A binding site made largely of greasy side chains, with polar groups scattered among them, poses a two-part chemical problem. A binder has to cover the nonpolar surface closely, yet offer a partner to any amide or charge that it shields from water. The site considered here, on a DUF4440 domain-containing protein from Actinomycetes, is of this kind and spans strands, loops and a helix.

Target sequence: MTGASAPPVVEYSPPTEEDLAAIRQIVADTESAYNTNDAELMTKHFARNATVVNAMGVTLSGVDAIVEATRQGLAGFLRDEHVRYDLLDVLFVRPDVALAYKGARATDAEGNLLDAEHVMKVLYVVVKEDGRWWTVARHHTLVR

Starting binder, a 76-residue miniprotein: SKESKEEYKEKILELIEEYKKIKNEEELTEFLAKHAAFLFFGPDFLNPDDLSPEEREVFQKIQRLLAKYQAERRRR

All the structures and outcomes that follow come from computation, with no experiment behind them.

At the outset, the binder's second helix lays Phe40 on the target's strands, and Phe38, Phe41 and Phe45 around the target's Phe77 and Leu78. Its third helix runs past target Met56, Val58 and Leu60. Each new design is made from, and compared with, the best so far, called the incumbent. Replacements always refer to binder positions.

The first design combines A33D and A67D, and by the model it is more likely to bind. Position 33, in the second helix, has no steady target contact as either residue. In the third helix, Ala67 only grazes target Val58, whereas Asp67 rests against it and hydrogen-bonds to the backbone of Thr59. A carboxylate is a good partner for an exposed backbone NH, so this may be the source of the gain, though the two replacements are not tested separately. Binder Asp44 loses its hydrogen bond to target His140. Both new aspartates enter the incumbent.

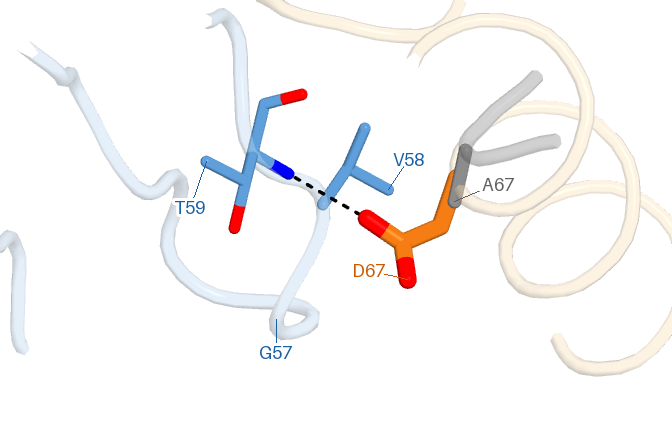
A67D beside target Gly57, Val58 and Thr59, with the old side chain in gray, the new one in orange and the target's residues in blue. Only one of the repeated predictions is pictured each time, with dashes for its possible hydrogen bonds; the text goes by what most predictions agree on, which may be fewer bonds.

F40L is predicted to be severely damaging. Binder Phe40 covers target Val52, Asn54, Val58 and Leu60, while its backbone hydrogen-bonds to Asn54. With leucine, the model cannot place the binder reliably. Leucine is also nonpolar, which suggests that this patch needs the breadth of the ring as well as its greasiness.

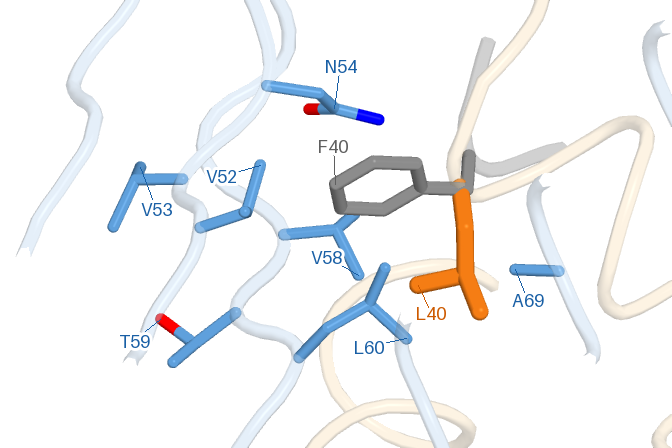
F40L among target Val52, Asn54, Val58 and Leu60.

D44H, in the second helix, gives a design that is superior by the score. Asp44 lies against target Met120 alone. Histidine keeps that contact, reaches Asn54, Ala55 and His140, and hydrogen-bonds to the backbone of Ala55. An imidazole offers both a flat face and polar nitrogens, which plausibly suits this mixed surface better than a small charged group. His44 is carried forward.

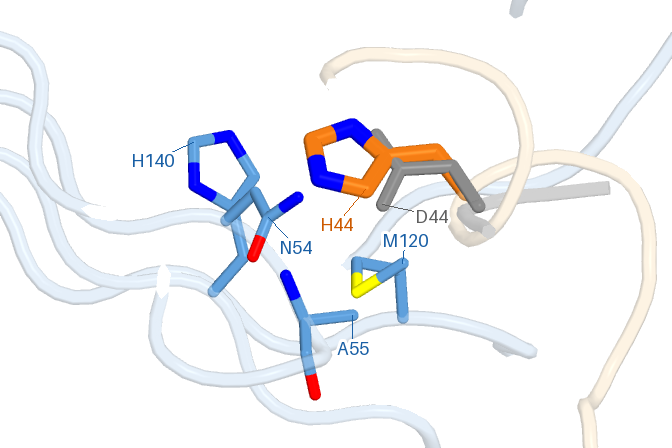
D44H with target Asn54, Ala55, Met120 and His140.

Pairing F40L with P43F makes binding much less likely, by the model. Leu40 retains the backbone hydrogen bond and touches target Val58 and Leu60, but no longer covers Val52 or Asn54. Phe43 sits on target Met56, as the proline does. Elsewhere, binder Tyr8 loses its hydrogen bond to target Glu81, Ala37 leaves target Ala69, and His44 leaves target Asn54. Since F40L is damaging alone, the effect of P43F is unclear, beyond its failure to compensate.

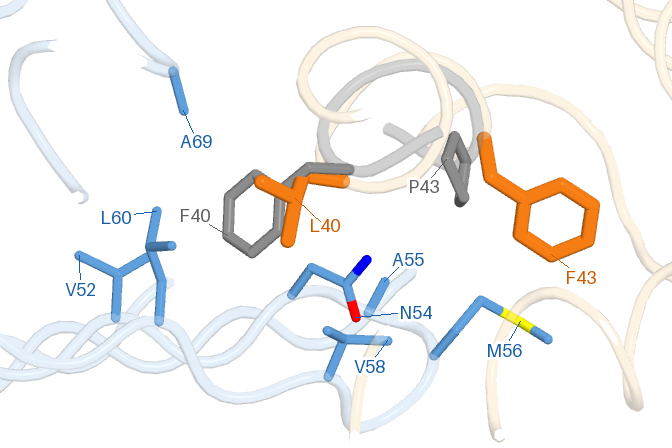
F40L and P43F with target Val52, Asn54, Met56, Val58 and Leu60.

S4K, in the first helix, is predicted to be tolerated, with essentially no change. Ser4 hydrogen-bonds to target Glu81, and lysine instead lies along that residue and forms a salt bridge. An ion pair must repay the cost of displacing water and ordering a long side chain, so it may be worth no more than the bond it replaces. The incumbent keeps serine.

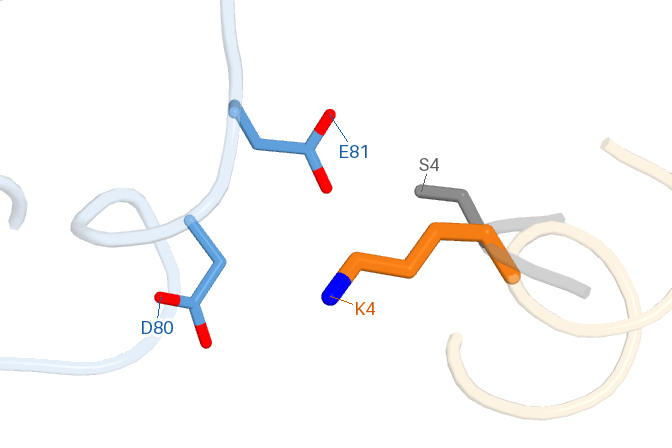
S4K near target Asp80 and Glu81.

The design with S4N and N47W is far inferior by the score. Asn4 preserves the hydrogen bond to target Glu81. Asn47, in the loop after the second helix, brushes target Leu142, Val143 and Arg144, whereas tryptophan merely skims Met56. Binder Phe41, Pro43 and Phe45 pick up contacts, but Tyr8 loses its bond to target Glu81, and His44 loses both target Asn54 and its bond to Ala55. The bulky indole is the likelier cause, although the pair cannot establish that.

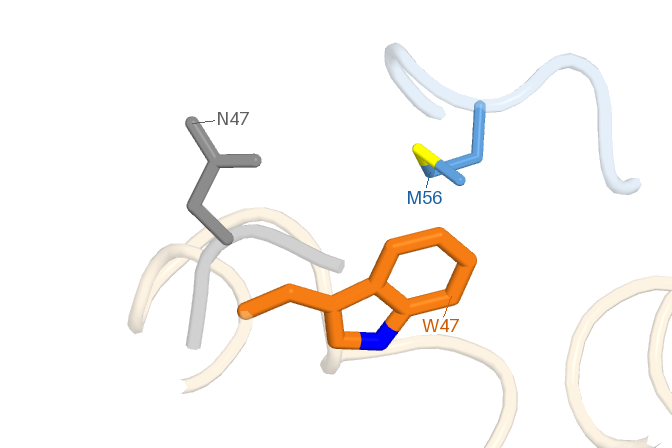
N47W near target Met56, with the old binder laid onto the new pose.

With P43M, the binder is less likely to bind, by the model. Both side chains contact target Met56, but the neighboring binder His44 loses its packing and hydrogen bond with target Ala55. Proline restricts the backbone and may help to position the histidine, so a replacement can keep its own contact and still cost one next door.

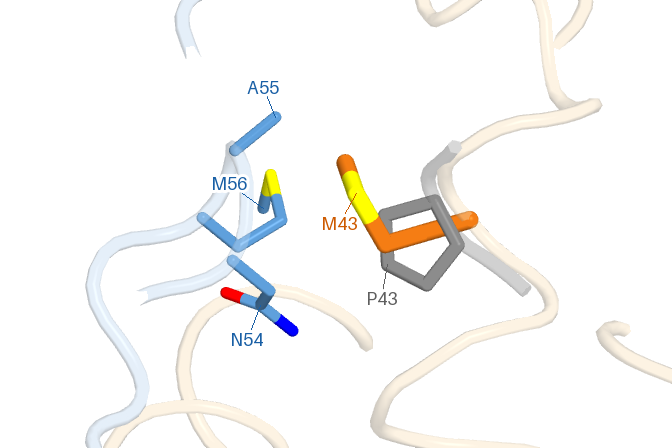
P43M beside target Asn54, Ala55 and Met56.

F41N is predicted to do heavy damage. Binder Phe41 nestles against target Ala69, Thr70 and Leu78. Asparagine hydrogen-bonds to the backbone of Ala69 and touches Phe77, and the binder shifts on the target. Some new contacts form, but binder Ser4 and Tyr8 both lose their bonds to target Glu81. A small amide apparently cannot make up for the nonpolar surface that the ring covers.

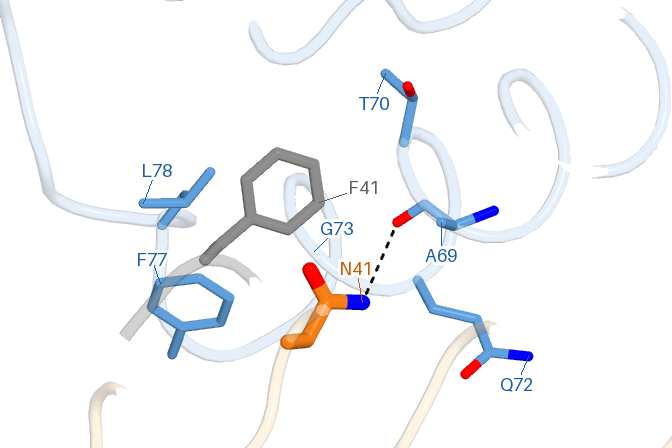
F41N among target Ala69, Thr70, Phe77 and Leu78.

By the score, D49I is markedly inferior. Asp49, in the binder's loop, forms a salt bridge with target Arg144, and with isoleucine no dependable binding arrangement emerges. A hydrocarbon cannot pair with the arginine's charge, and a branched side chain may also disturb the loop.

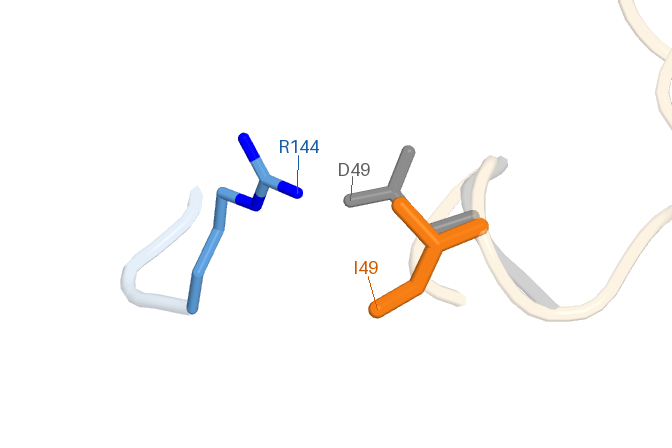
D49I near target Arg144, with the variant laid onto the earlier design's pose.

Y8W together with F41N leaves the design far less likely to bind, by the model. Tyr8, in the first helix, touches target Phe77 and Glu81 and hydrogen-bonds to the latter, while tryptophan holds no lasting contact. Asn41 again bonds to the backbone of target Ala69, and again the binder moves. Binder Phe38 comes off target Phe77, and His44 loses its bond to target Ala55. F41N could account for the outcome by itself, so little can be concluded about Trp8.

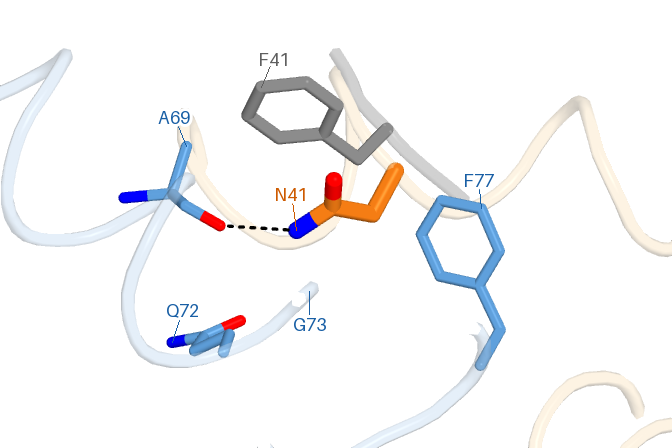
F41N with target Ala69, Gln72, Gly73 and Phe77, the old binder laid onto the new pose.

The combination of L39F and N47E is predicted to be strongly damaging. In the incumbent, Leu39 of the second helix just brushes target Asn54, and Asn47 has only glancing contacts. Yet the variant has no trustworthy placement on the target. Such light contacts do not explain the result, and either replacement might act through the binder's own shape.

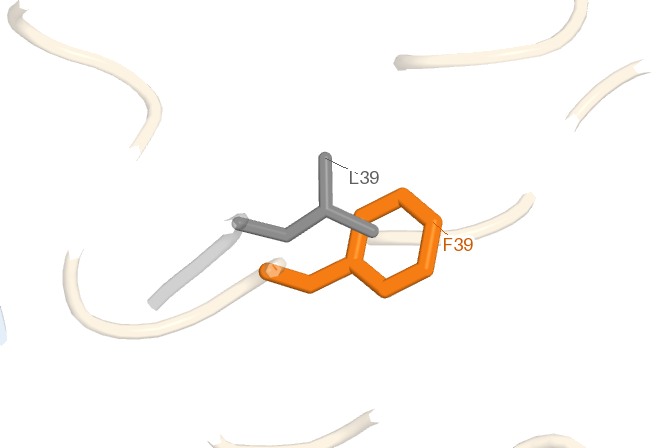
L39F, with no target residue close enough to be drawn.

F38V with L39Q proves greatly inferior by the score. Binder Phe38 lies against target Phe77, Leu39 is hardly engaged, and once both are replaced the model finds no convincing complex. Valine removes an aromatic contact and favors helices less, while glutamine makes a nonpolar position polar. Either change could be responsible.

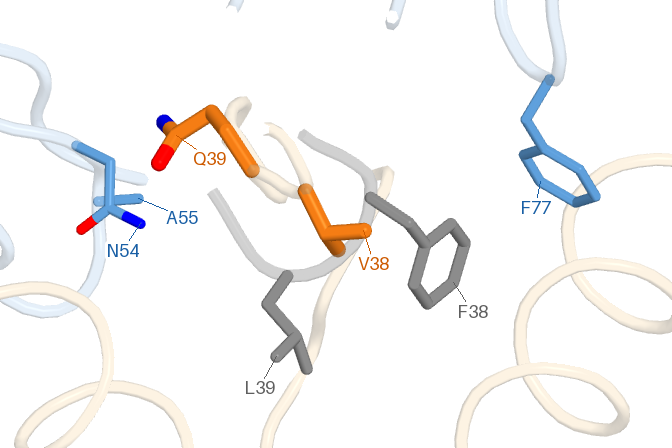
F38V and L39Q near target Asn54, Ala55 and Phe77, with the variant laid onto the earlier design's pose.

Q63S, in the third helix, sharply lowers the likelihood of binding, by the model. Gln63 hydrogen-bonds to target Asn54 while lying across Met56 and Val58. Serine loses the bond and scarcely reaches the other two. A few contacts appear elsewhere, but binder Gln60 leaves target Met56, His44 leaves target Ala55, and Tyr8 loses its bond to target Glu81. The position seems to need length as well as polarity.

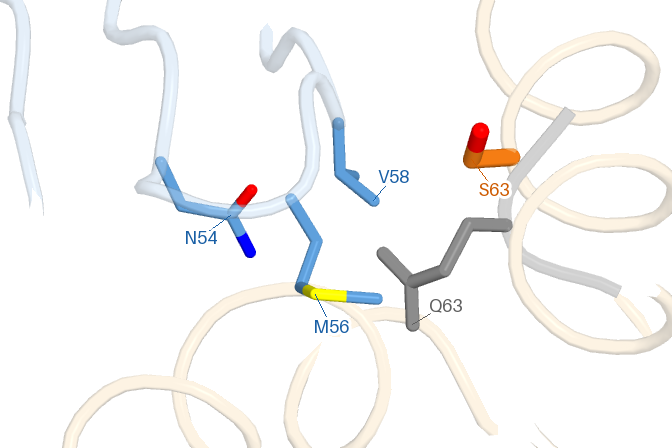
Q63S with target Asn54, Met56 and Val58.

F45I, in the second helix, is predicted to be advantageous. Phe45 contacts target Tyr34, Leu78 and Glu81, and isoleucine exchanges Tyr34 for Phe77 while keeping the others. Binder Asn47 now settles onto target Leu142. A more compact nonpolar side chain may let this end of the helix seat better. Binder Tyr8 loses its hydrogen bond to target Glu81 here too, so that bond appears dispensable. The incumbent takes Ile45.

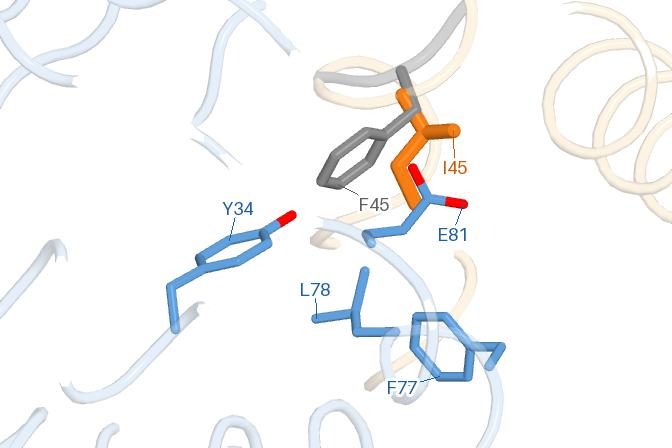
F45I among target Tyr34, Phe77, Leu78 and Glu81.

The N47M design is much inferior by the score. Asn47 rests on target Leu142, and methionine, though greasier, keeps no stable contact. Binder Leu46 gains target Glu81, but Ile45 loses target Leu78 and Pro48 loses target Met56. Asparagine often stabilizes turns, so its role may be to shape the loop, an inference consistent with the tryptophan and glutamate variants.

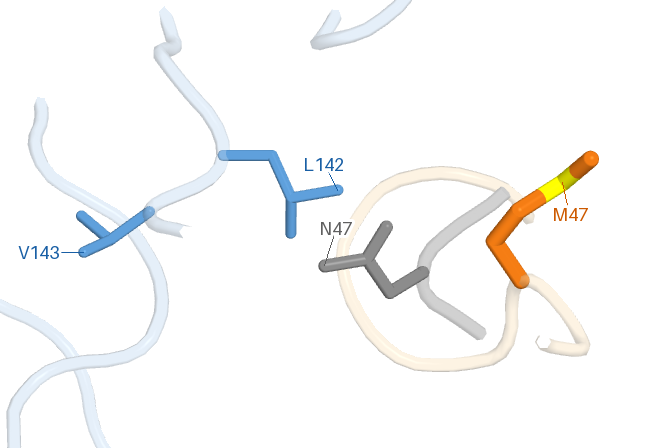
N47M beside target Leu142 and Val143.

For Q60R, in the third helix, the predicted damage is large. Binder Gln60 lies on target Met56, whereas arginine makes no persistent contact, and binder Asn47 loses target Leu142. A long, charged side chain may prefer water to the methionine, although these modest losses do not fully explain the size of the effect.

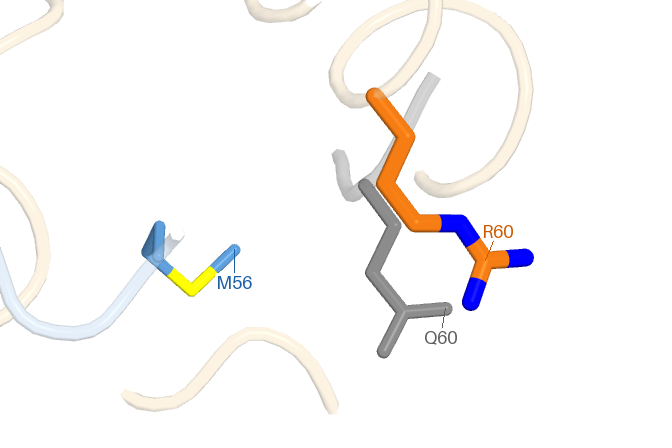
Q60R near target Met56.

The best design overall carries A33D, D44H, F45I and A67D. By the model it is far more likely to bind than the starting binder, and its interface is predicted with confidence.

Its sequence: SKESKEEYKEKILELIEEYKKIKNEEELTEFLDKHAAFLFFGPHILNPDDLSPEEREVFQKIQRLLDKYQAERRRR

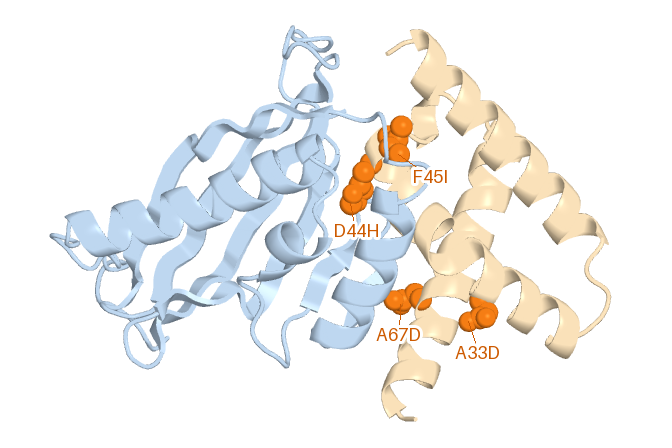
The whole final complex, with the target in pale blue, the binder in pale orange and the side chains that differ from the start as orange spheres.

For this target, the predictions favor a nonpolar center on the binder's second helix: Phe40 over the target's strands, Phe41 against target Ala69, Thr70, Phe77 and Leu78, and the smaller isoleucine at position 45. Phe38 is probably worth keeping too, though it is never replaced alone. Around that center they favor polar side chains that reach a partner: His44 for the backbone of target Ala55, Gln63 for target Asn54, Asp49 for target Arg144 and, less certainly, Asp67 for the backbone of target Thr59. Binder Pro43, Asn47 and Gln60 are best retained, while position 4 accepts serine or lysine. The predictions argue against shrinking the rings at 40 and 41, shortening Gln63, putting arginine at 60, or placing greasy side chains at loop positions 47 and 49.